Client: The target is a polymerase beta nucleotidyltransferase domain-containing protein from Candidatus Uhrbacteria.

Target sequence: MKRDVILDSIRRLIQSELPEAEESYLFGSWAKGSAVPTSDIDIAVAGQCLLDEKKISSLRRLLETIPTLRKIDLIDLGRVDAAFREEILKHAKPL

Starting nanobody: QVKLQESGGGLVQPGGSLRLSCASSVPISSLYAMGWYRQAPGKQRELVAGIFSVGITIYADSVKGRFTISRDDAKNTVFLQMNSLTTEDTAVYYCNAARVEGGEVYYYWGQGTQVTVSS

In silico complex, binder last:
């Protein structure tokens, strides 16, 4: 499955299952262009308030149904401090 | 309450290595994220490396390729392996943890360990 199709599938699932996530980003090796075939796909989300952990857990399970060889990781930027968020976002790309 | 205790700091020559440890009073699997920060004299505290409970790691650009963050859940400890050290790495290194309870995030800090890189 091509990168654009994978990313579009991720975006659609976030929109349907976690509409409170007003921001979503690709980060890590995929955002930097240094990904290899087995590189994890790292996704960060943020809302105005802390996102519901049950919804995040459900979304993680649905992300596993996307037909790709890669692990899709999902984190909530609201759960780390500003310096931690800044480092994540330094090379991140909006979904 | 989470108590964090750093160890492993000291004096090392340029090009040398050190391994920092951060012991937690609670299971680190219960903490959303942990990280290493550093503060050099006259500078702001900066993130060095972070690790999430789900295993994602992040690194500041200045340490990438030289430093490795890792965790041992059985020992309730997070490590920072620091290789190819330079004088610019001289700082107090702090361990930090983020814990999520009742819809709120709480941050905990260790007291710090001094790392000095000098010829």
């Amino acid at each position: 499955m091509k990168r654009d199709v994978i990313l579009d599938s991720i975006r659609r699932l976030i929109q349907s299952e976690l509409p409170e996530a007003e921001e979503s980003y690709l980060f890590g090796s995929w955002a930097k262009g240094s990904a290899v075939p087995t590189s994890d796909i790292d996704i960060a989300v943020a809302g105005q308030c802390l996102l519901d952990e049950k919804k995040i857990s459900s979304l993680r399970r649905l992300l596993e149904t996307i037909p790709t060889l890669r692990k899709i990781d999902l984190i909530d930027l609201g759960r780390v401090d500003a310096a931690f968020r800044e480092e994540i976002l330094k090379h991140a790309k909006p979904l | 309450q989470v108590k964090l205790q750093e160890s492993g700091g000291g004096l090392v020559q340029p090009g040398g290595s050190l391994r920092l440890s951060c012991a937690s009073s609670v299971p680190i699997s219960s903490l959303y994220a942990m990280g290493w920060y550093r503060q050099a004299p006259g500078k702001q505290r900066e993130l060095v490396a972070g690790i999430f409970s789900v295993g994602i790691t992040i690194y500041a650009d200045s340490v990438k390729g030289r430093f490795t963050i890792s965790r041992d859940d059985a020992k309730n400890t997070v490590f920072l392996q620091m290789n190819s050290l330079t004088t610019e790495d001289t700082a107090v290194y702090y361990c930090n943890a983020a814990r999520v309870e009742g819809g709120e995030v709480y941050y905990y800090w260790g007291q710090g360990t001094q790392v000095t890189v000098s010829s």

Consultant: All structures and binding effects here are a model's predictions, not measurements.

Client: Numbering sequentially along each chain, what do the nanobody edits Y32H in CDR1 and G103E in CDR3 do?

Consultant: Predicted binding is far weaker, so the starting design remains our baseline. Binder Y32 hydrogen-bonds to the backbone of target D76 and rests against R79 and V80, while G103 only grazes target L50. The edited nanobody cannot be placed reliably, leaving the cause open.

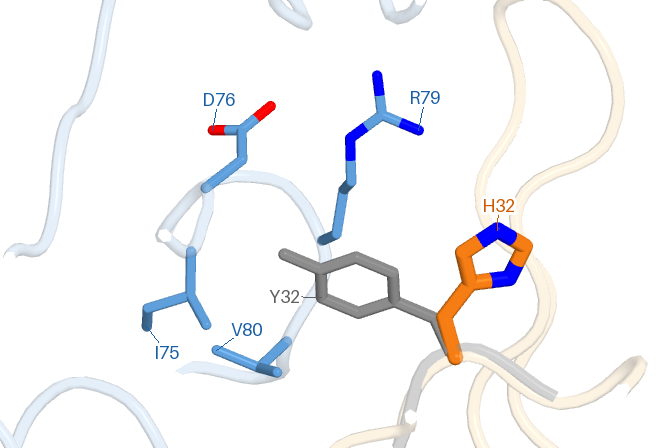
Y32H laid onto the earlier pose, with the old side chain gray, the new one orange and target I75, D76, R79 and V80 blue. Only one of the repeated predictions is pictured each time, with dashes for its possible hydrogen bonds; the discussion ignores those that don't recur across predictions.

Client: What about V54I in CDR2?

Consultant: The modelled interaction gets stronger, and this becomes the baseline. Valine only brushes target K71 and I75, whereas isoleucine settles against I75. Its extra carbon probably improves the fit.

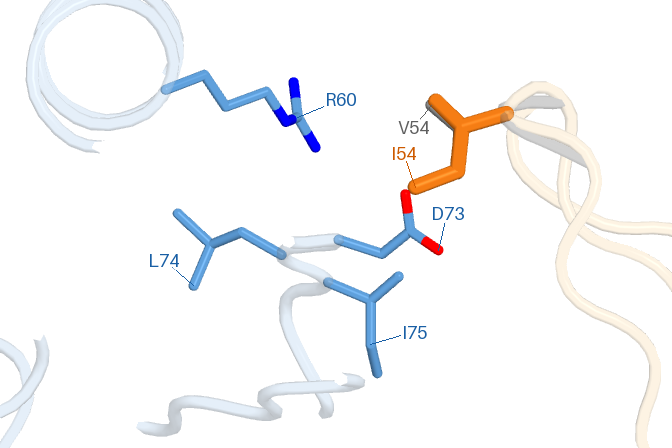
V54I beside target R60, D73, L74 and I75.

Client: And Y32F with Y59R in CDR2?

Consultant: The pair is expected to hurt badly and is dropped. There is no dependable pose, but phenylalanine lacks the hydroxyl that presumably bonds to target D76. Binder Y59 has only marginal contact with target E87, though its replacement could also contribute.

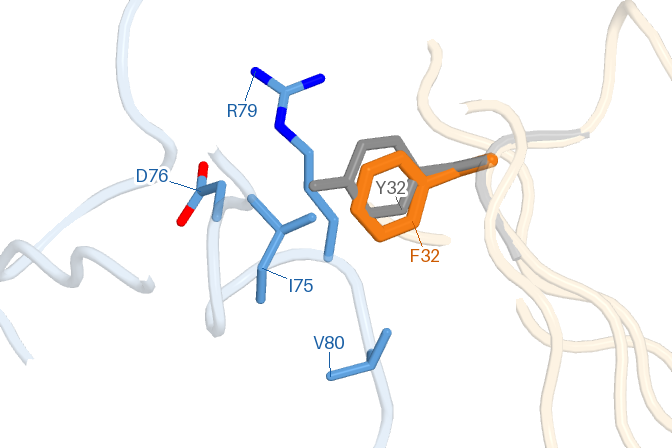
Y32F laid onto the earlier pose, with target I75, D76, R79 and V80.

Client: How does Y32D fare with Y107L in CDR3?

Consultant: Predicted binding is much weaker. In the baseline, both tyrosines hydrogen-bond to the target's backbone, Y32 at D76 and Y107 at V80 and D81. This design docks differently, with D32 forming a salt bridge to target R61 and binder L107 finding no lasting partner.

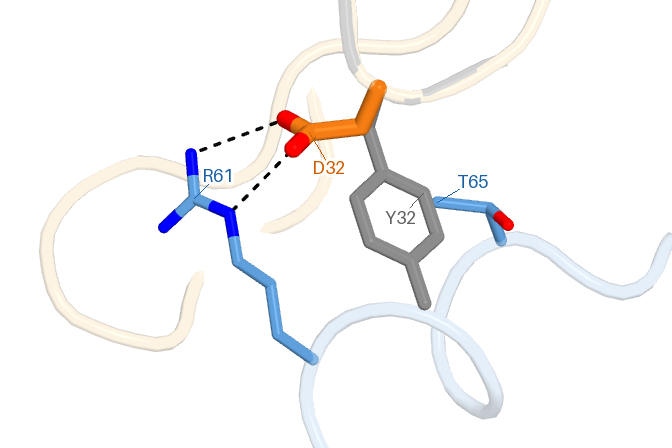
Y32D near target R61 and T65, with the old binder laid onto the new pose.

Client: Suppose we combine F52W in CDR2 with V100D and V105I in CDR3?

Consultant: The modelled interaction gets far weaker, with no trustworthy placement. Binder F52 normally nestles among target I75, V80, F84 and I88, while both valines touch target R79 and V105 also meets L50. Tryptophan may be too bulky for that hydrophobic patch, but the edits cannot be separated.

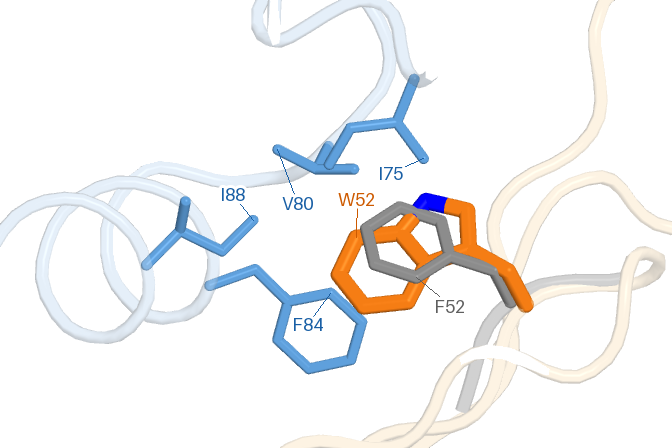
F52W among target I75, V80, F84 and I88.

Client: What does Y107H do alone?

Consultant: It is expected to hurt, so the baseline stands. Histidine still lies against target V80 and D81 but loses tyrosine's hydrogen bonds to their backbone, probably because it is shorter. Binder A33 also loses its packing against target F84.

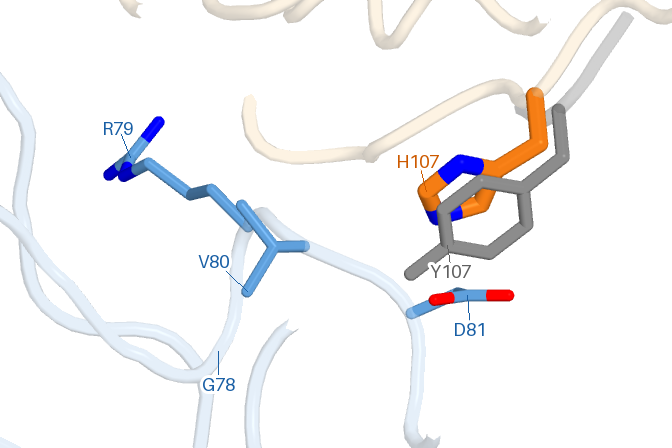
Y107H beside target G78, R79, V80 and D81.

Client: How about Y32D with Y59F?

Consultant: Predicted binding is far weaker, and the pose is uncertain. Aspartate removes the ring that covers target R79 and V80, while Y59F alters a residue that only skims target E87. Every design so far that replaces Y32 does poorly, which suggests it matters, although it never changes alone.

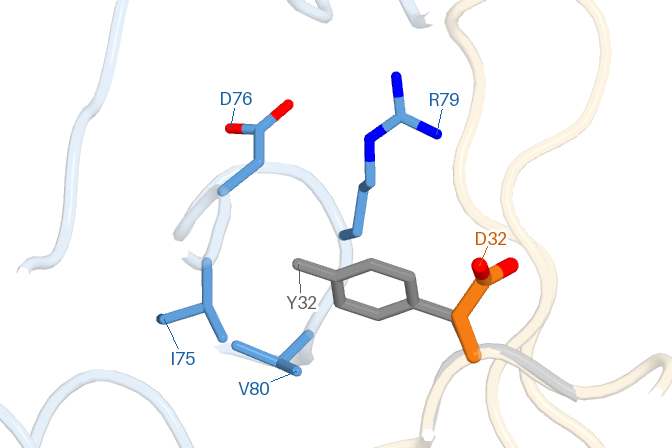
Y32D laid onto the earlier pose, with target I75, D76, R79 and V80.

Client: And G103E by itself?

Consultant: Predicted binding is essentially unchanged, and the edit is not adopted. Glutamate, like glycine, hardly reaches target L50. That points to Y32H as the likely problem when the two are paired.

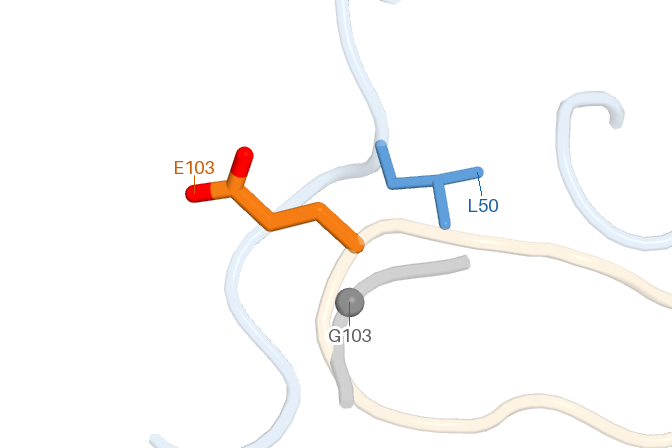
G103E near target L50.

Client: What happens with E104D and Y107G, both in CDR3?

Consultant: The modelled interaction gets weaker. Either acid at binder position 104 only brushes target L50. Glycine at 107 gives up both the packing and the hydrogen bonds with target V80 and D81, which seems the likelier cost.

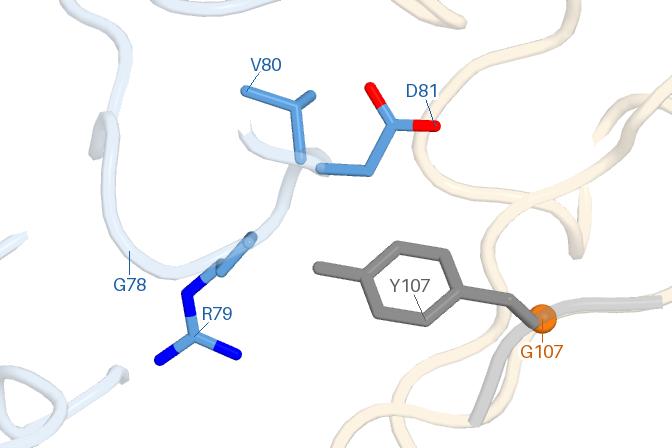
Y107G beside target G78, R79, V80 and D81.

Client: What if F52L and V100S accompany the reversion I54V?

Consultant: Predicted binding stays about level, so the baseline still carries only V54I. L52 keeps target I75 and F84 but loses V80 and I88. V54 exchanges packing against target I75 for a backbone hydrogen bond to K71, and S100 replaces a nonpolar contact with target R79 by hydrogen bonds to E53 and R79. Binder L47 and I56 also pick up target A83 and D42, respectively. Gains and losses may cancel.

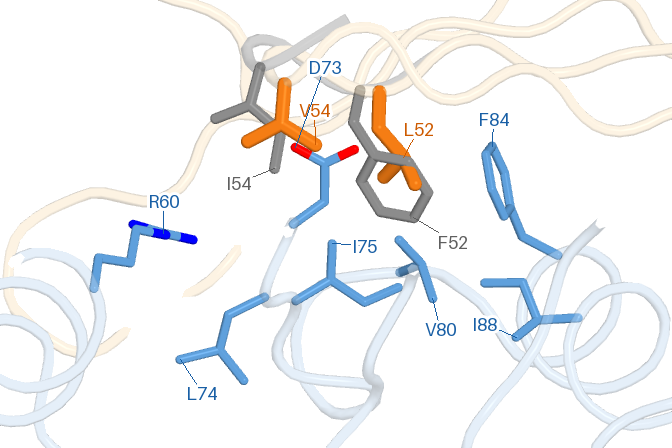
F52L and I54V with target R60, D73, L74, I75, V80, F84 and I88.

Client: What about F52H and T57I in CDR2, along with Y107F?

Consultant: That combination is expected to hurt severely and is set aside. The nanobody moves to a different pose. H52 leaves the hydrophobic patch, hydrogen-bonding to target T65 and lying against T65, I66 and P67. Binder F107 meets target E64 instead of V80 and D81, and binder position 57, previously without a stable partner, just grazes target V5. A polar ring at 52 and a missing hydroxyl at 107 may both undermine the original site.

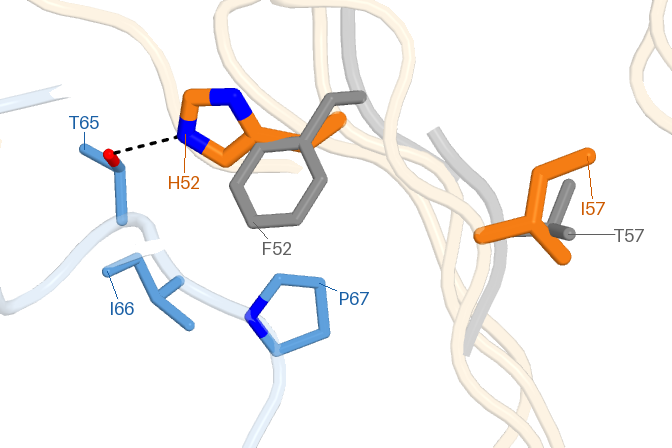
F52H and T57I with target T65, I66 and P67, with the old binder laid onto the new pose.

Client: How do V100S, G103E and Y107H behave together?

Consultant: They are expected to help, and all three join the baseline. S100 again hydrogen-bonds to target E53 and R79, and the backbone of binder G102 gains a bond to R79. E103 stays peripheral. H107 rests on target V80 and D81 without tyrosine's hydrogen bonds, and binder Y37 loses its bond to D81.

Since Y107H alone is unfavorable and G103E neutral, a plausible reading is that serine suits this charged patch better than valine. No design isolates V100S, however.

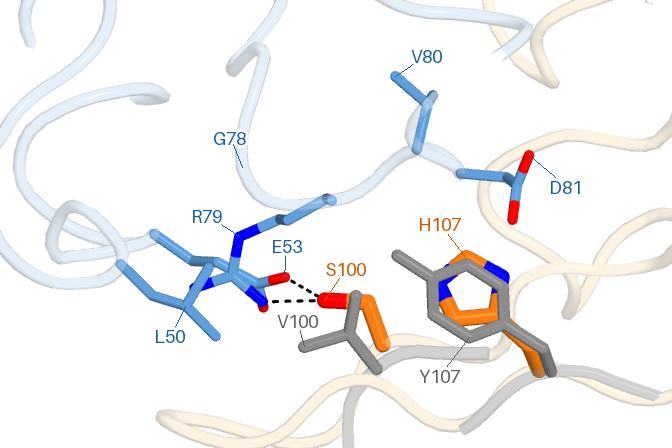
Y107H and V100S with target L50, E53, G78, R79, V80 and D81.

Client: What comes of pairing Y32F with F52L?

Consultant: Predicted binding is much weaker, and neither edit is kept. F32 still covers target R79 and V80 but loses the hydrogen bond to D76. L52 again holds target I75 and F84 while giving up V80 and I88. Because F52L appears in an earlier neutral design, the missing hydroxyl at 32 is the stronger suspect, though both losses may count.

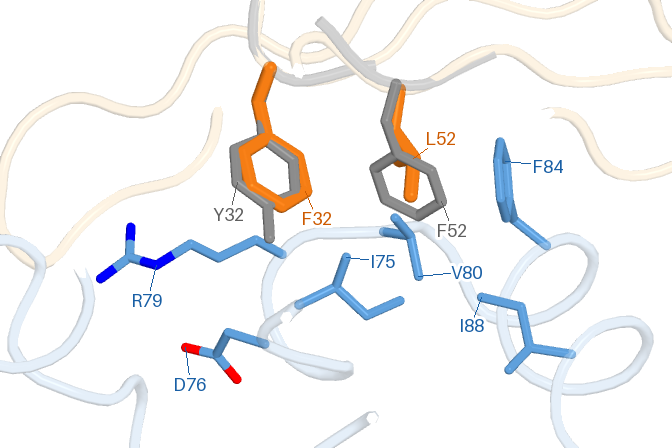
Y32F and F52L with target I75, D76, R79, V80, F84 and I88.

Client: And I51F in CDR2 with G102R in CDR3?

Consultant: The modelled interaction gets stronger, making this the baseline. R102 retains glycine's backbone bond to target R79, and adds a salt bridge to D52, packing against D52 and K54, and a backbone-to-backbone hydrogen bond with E53. The backbone of binder E101 also gains a bond to target R79. These gains seem to outweigh the nearby positive charge of target K54 and the loss of the bond between binder S100 and target E53. Binder position 51 only skims target F84 before and after, so arginine is the likelier contributor, although neither edit appears alone.

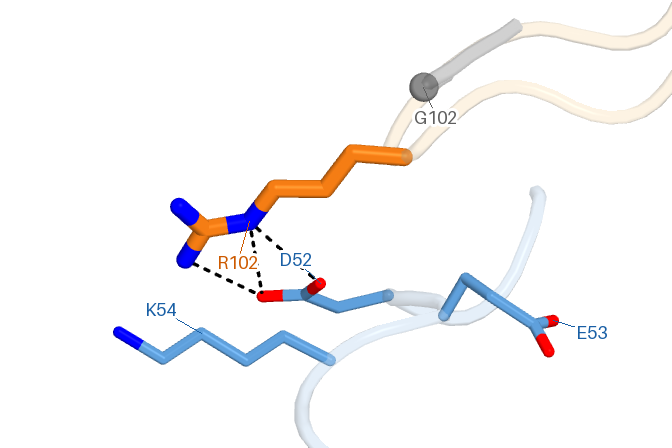
G102R beside target D52, E53 and K54.

Client: How does A33W in CDR1 do with F52T and R102Q?

Consultant: Predicted binding is far weaker, with no reliable pose. Glutamine lacks the charge for a salt bridge to target D52, and threonine is probably too small to fill phenylalanine's place among target I75, V80, F84 and I88. Tryptophan might crowd target V80 and F84, which binder A33 touches only lightly. Any of these could be responsible.

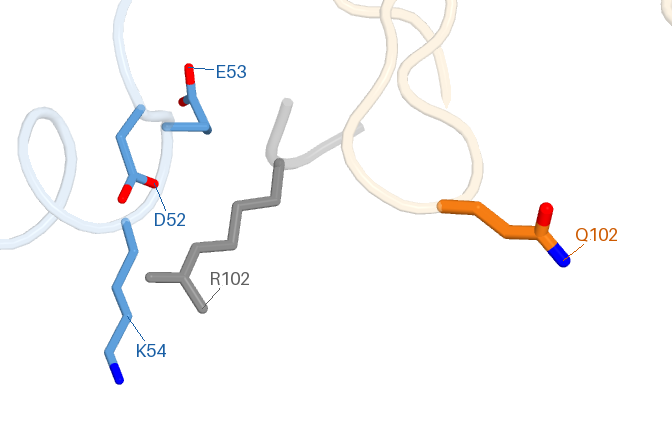
R102Q laid onto the earlier pose, with target D52, E53 and K54.

Client: What about G50Y and I54L, both in CDR2?

Consultant: They are expected to hurt greatly, so the baseline stays. In it, binder I54 now rests on target D73 and bonds through its backbone to K71, while binder G50 just reaches target F84. Tyrosine may find no room there, and leucine's different branching may fit less well, but the placement is too uncertain to tell.

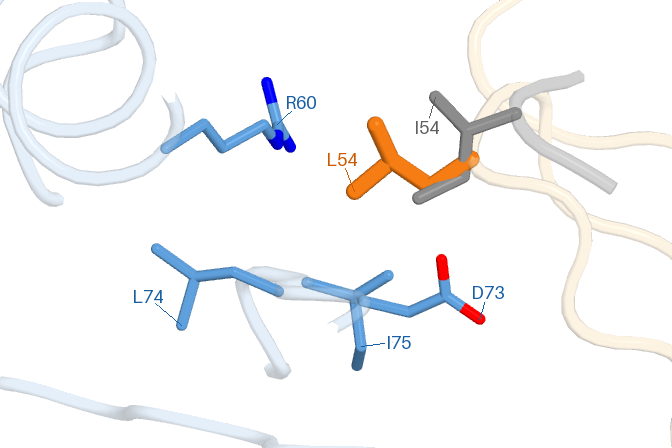
I54L laid onto the earlier pose, with target R60, D73, L74 and I75.

Client: And M34S, I58L and E101I, one in each CDR?

Consultant: The modelled interaction gets much weaker, and no convincing pose emerges. In the baseline, binder I58 sits against target F27, F84, E87 and I88, so its shape may matter. Binder E101 bonds to target R79 through its backbone. Binder M34 hardly meets target F84, but this position usually points into a nanobody's core, where serine could loosen CDR1. The contacts do not single out a cause.

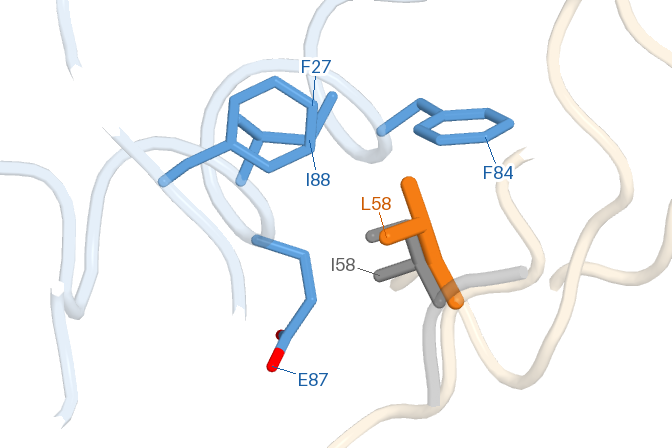
I58L laid onto the earlier pose, with target F27, F84, E87 and I88.

Client: Which design is best overall?

Consultant: It is the one carrying I51F, V54I, V100S, G102R, G103E and Y107H. Its predicted binding is far stronger than the starting design's, and its interface is modelled with confidence.

Final nanobody: QVKLQESGGGLVQPGGSLRLSCASSVPISSLYAMGWYRQAPGKQRELVAGFFSIGITIYADSVKGRFTISRDDAKNTVFLQMNSLTTEDTAVYYCNAARSEREEVYHYWGQGTQVTVSS

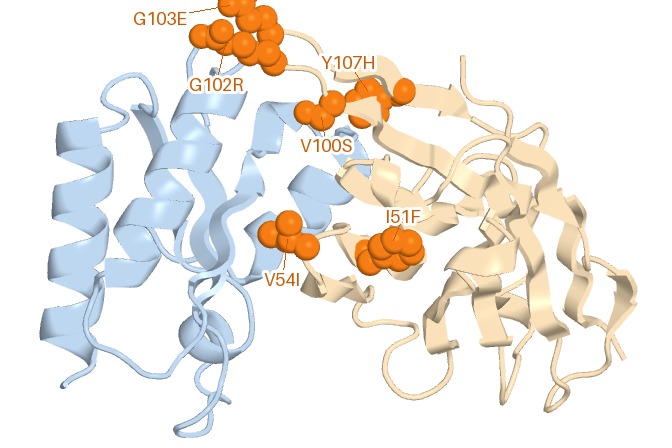
The whole final complex, with the target pale blue, the binder pale orange and the side chains that differ from the start as orange spheres.

Client: So what does this target want from a binder?

Consultant: The predictions favor a closely fitted hydrophobic center, with binder F52 and I58 covering the target patch around F84 and I88, and isoleucine at binder position 54 alongside. They also favor tyrosine at 32, which offers a ring for target R79 and V80 and a hydroxyl for the backbone of D76.

In CDR3, they lean toward a small polar side chain at 100 near target R79, and arginine at 102 to pair with target D52. A ring at 107 suits target V80 and D81: tyrosine beats histidine in a direct comparison, though histidine is tolerated in combination. Position 103 accepts glycine or glutamate.

The edits to avoid are replacing Y32, putting a polar or oversized side chain at 52, removing the ring at 107, and adding bulk at 33 or 50. These cautions come from designs with several edits at once, so each remains an inference.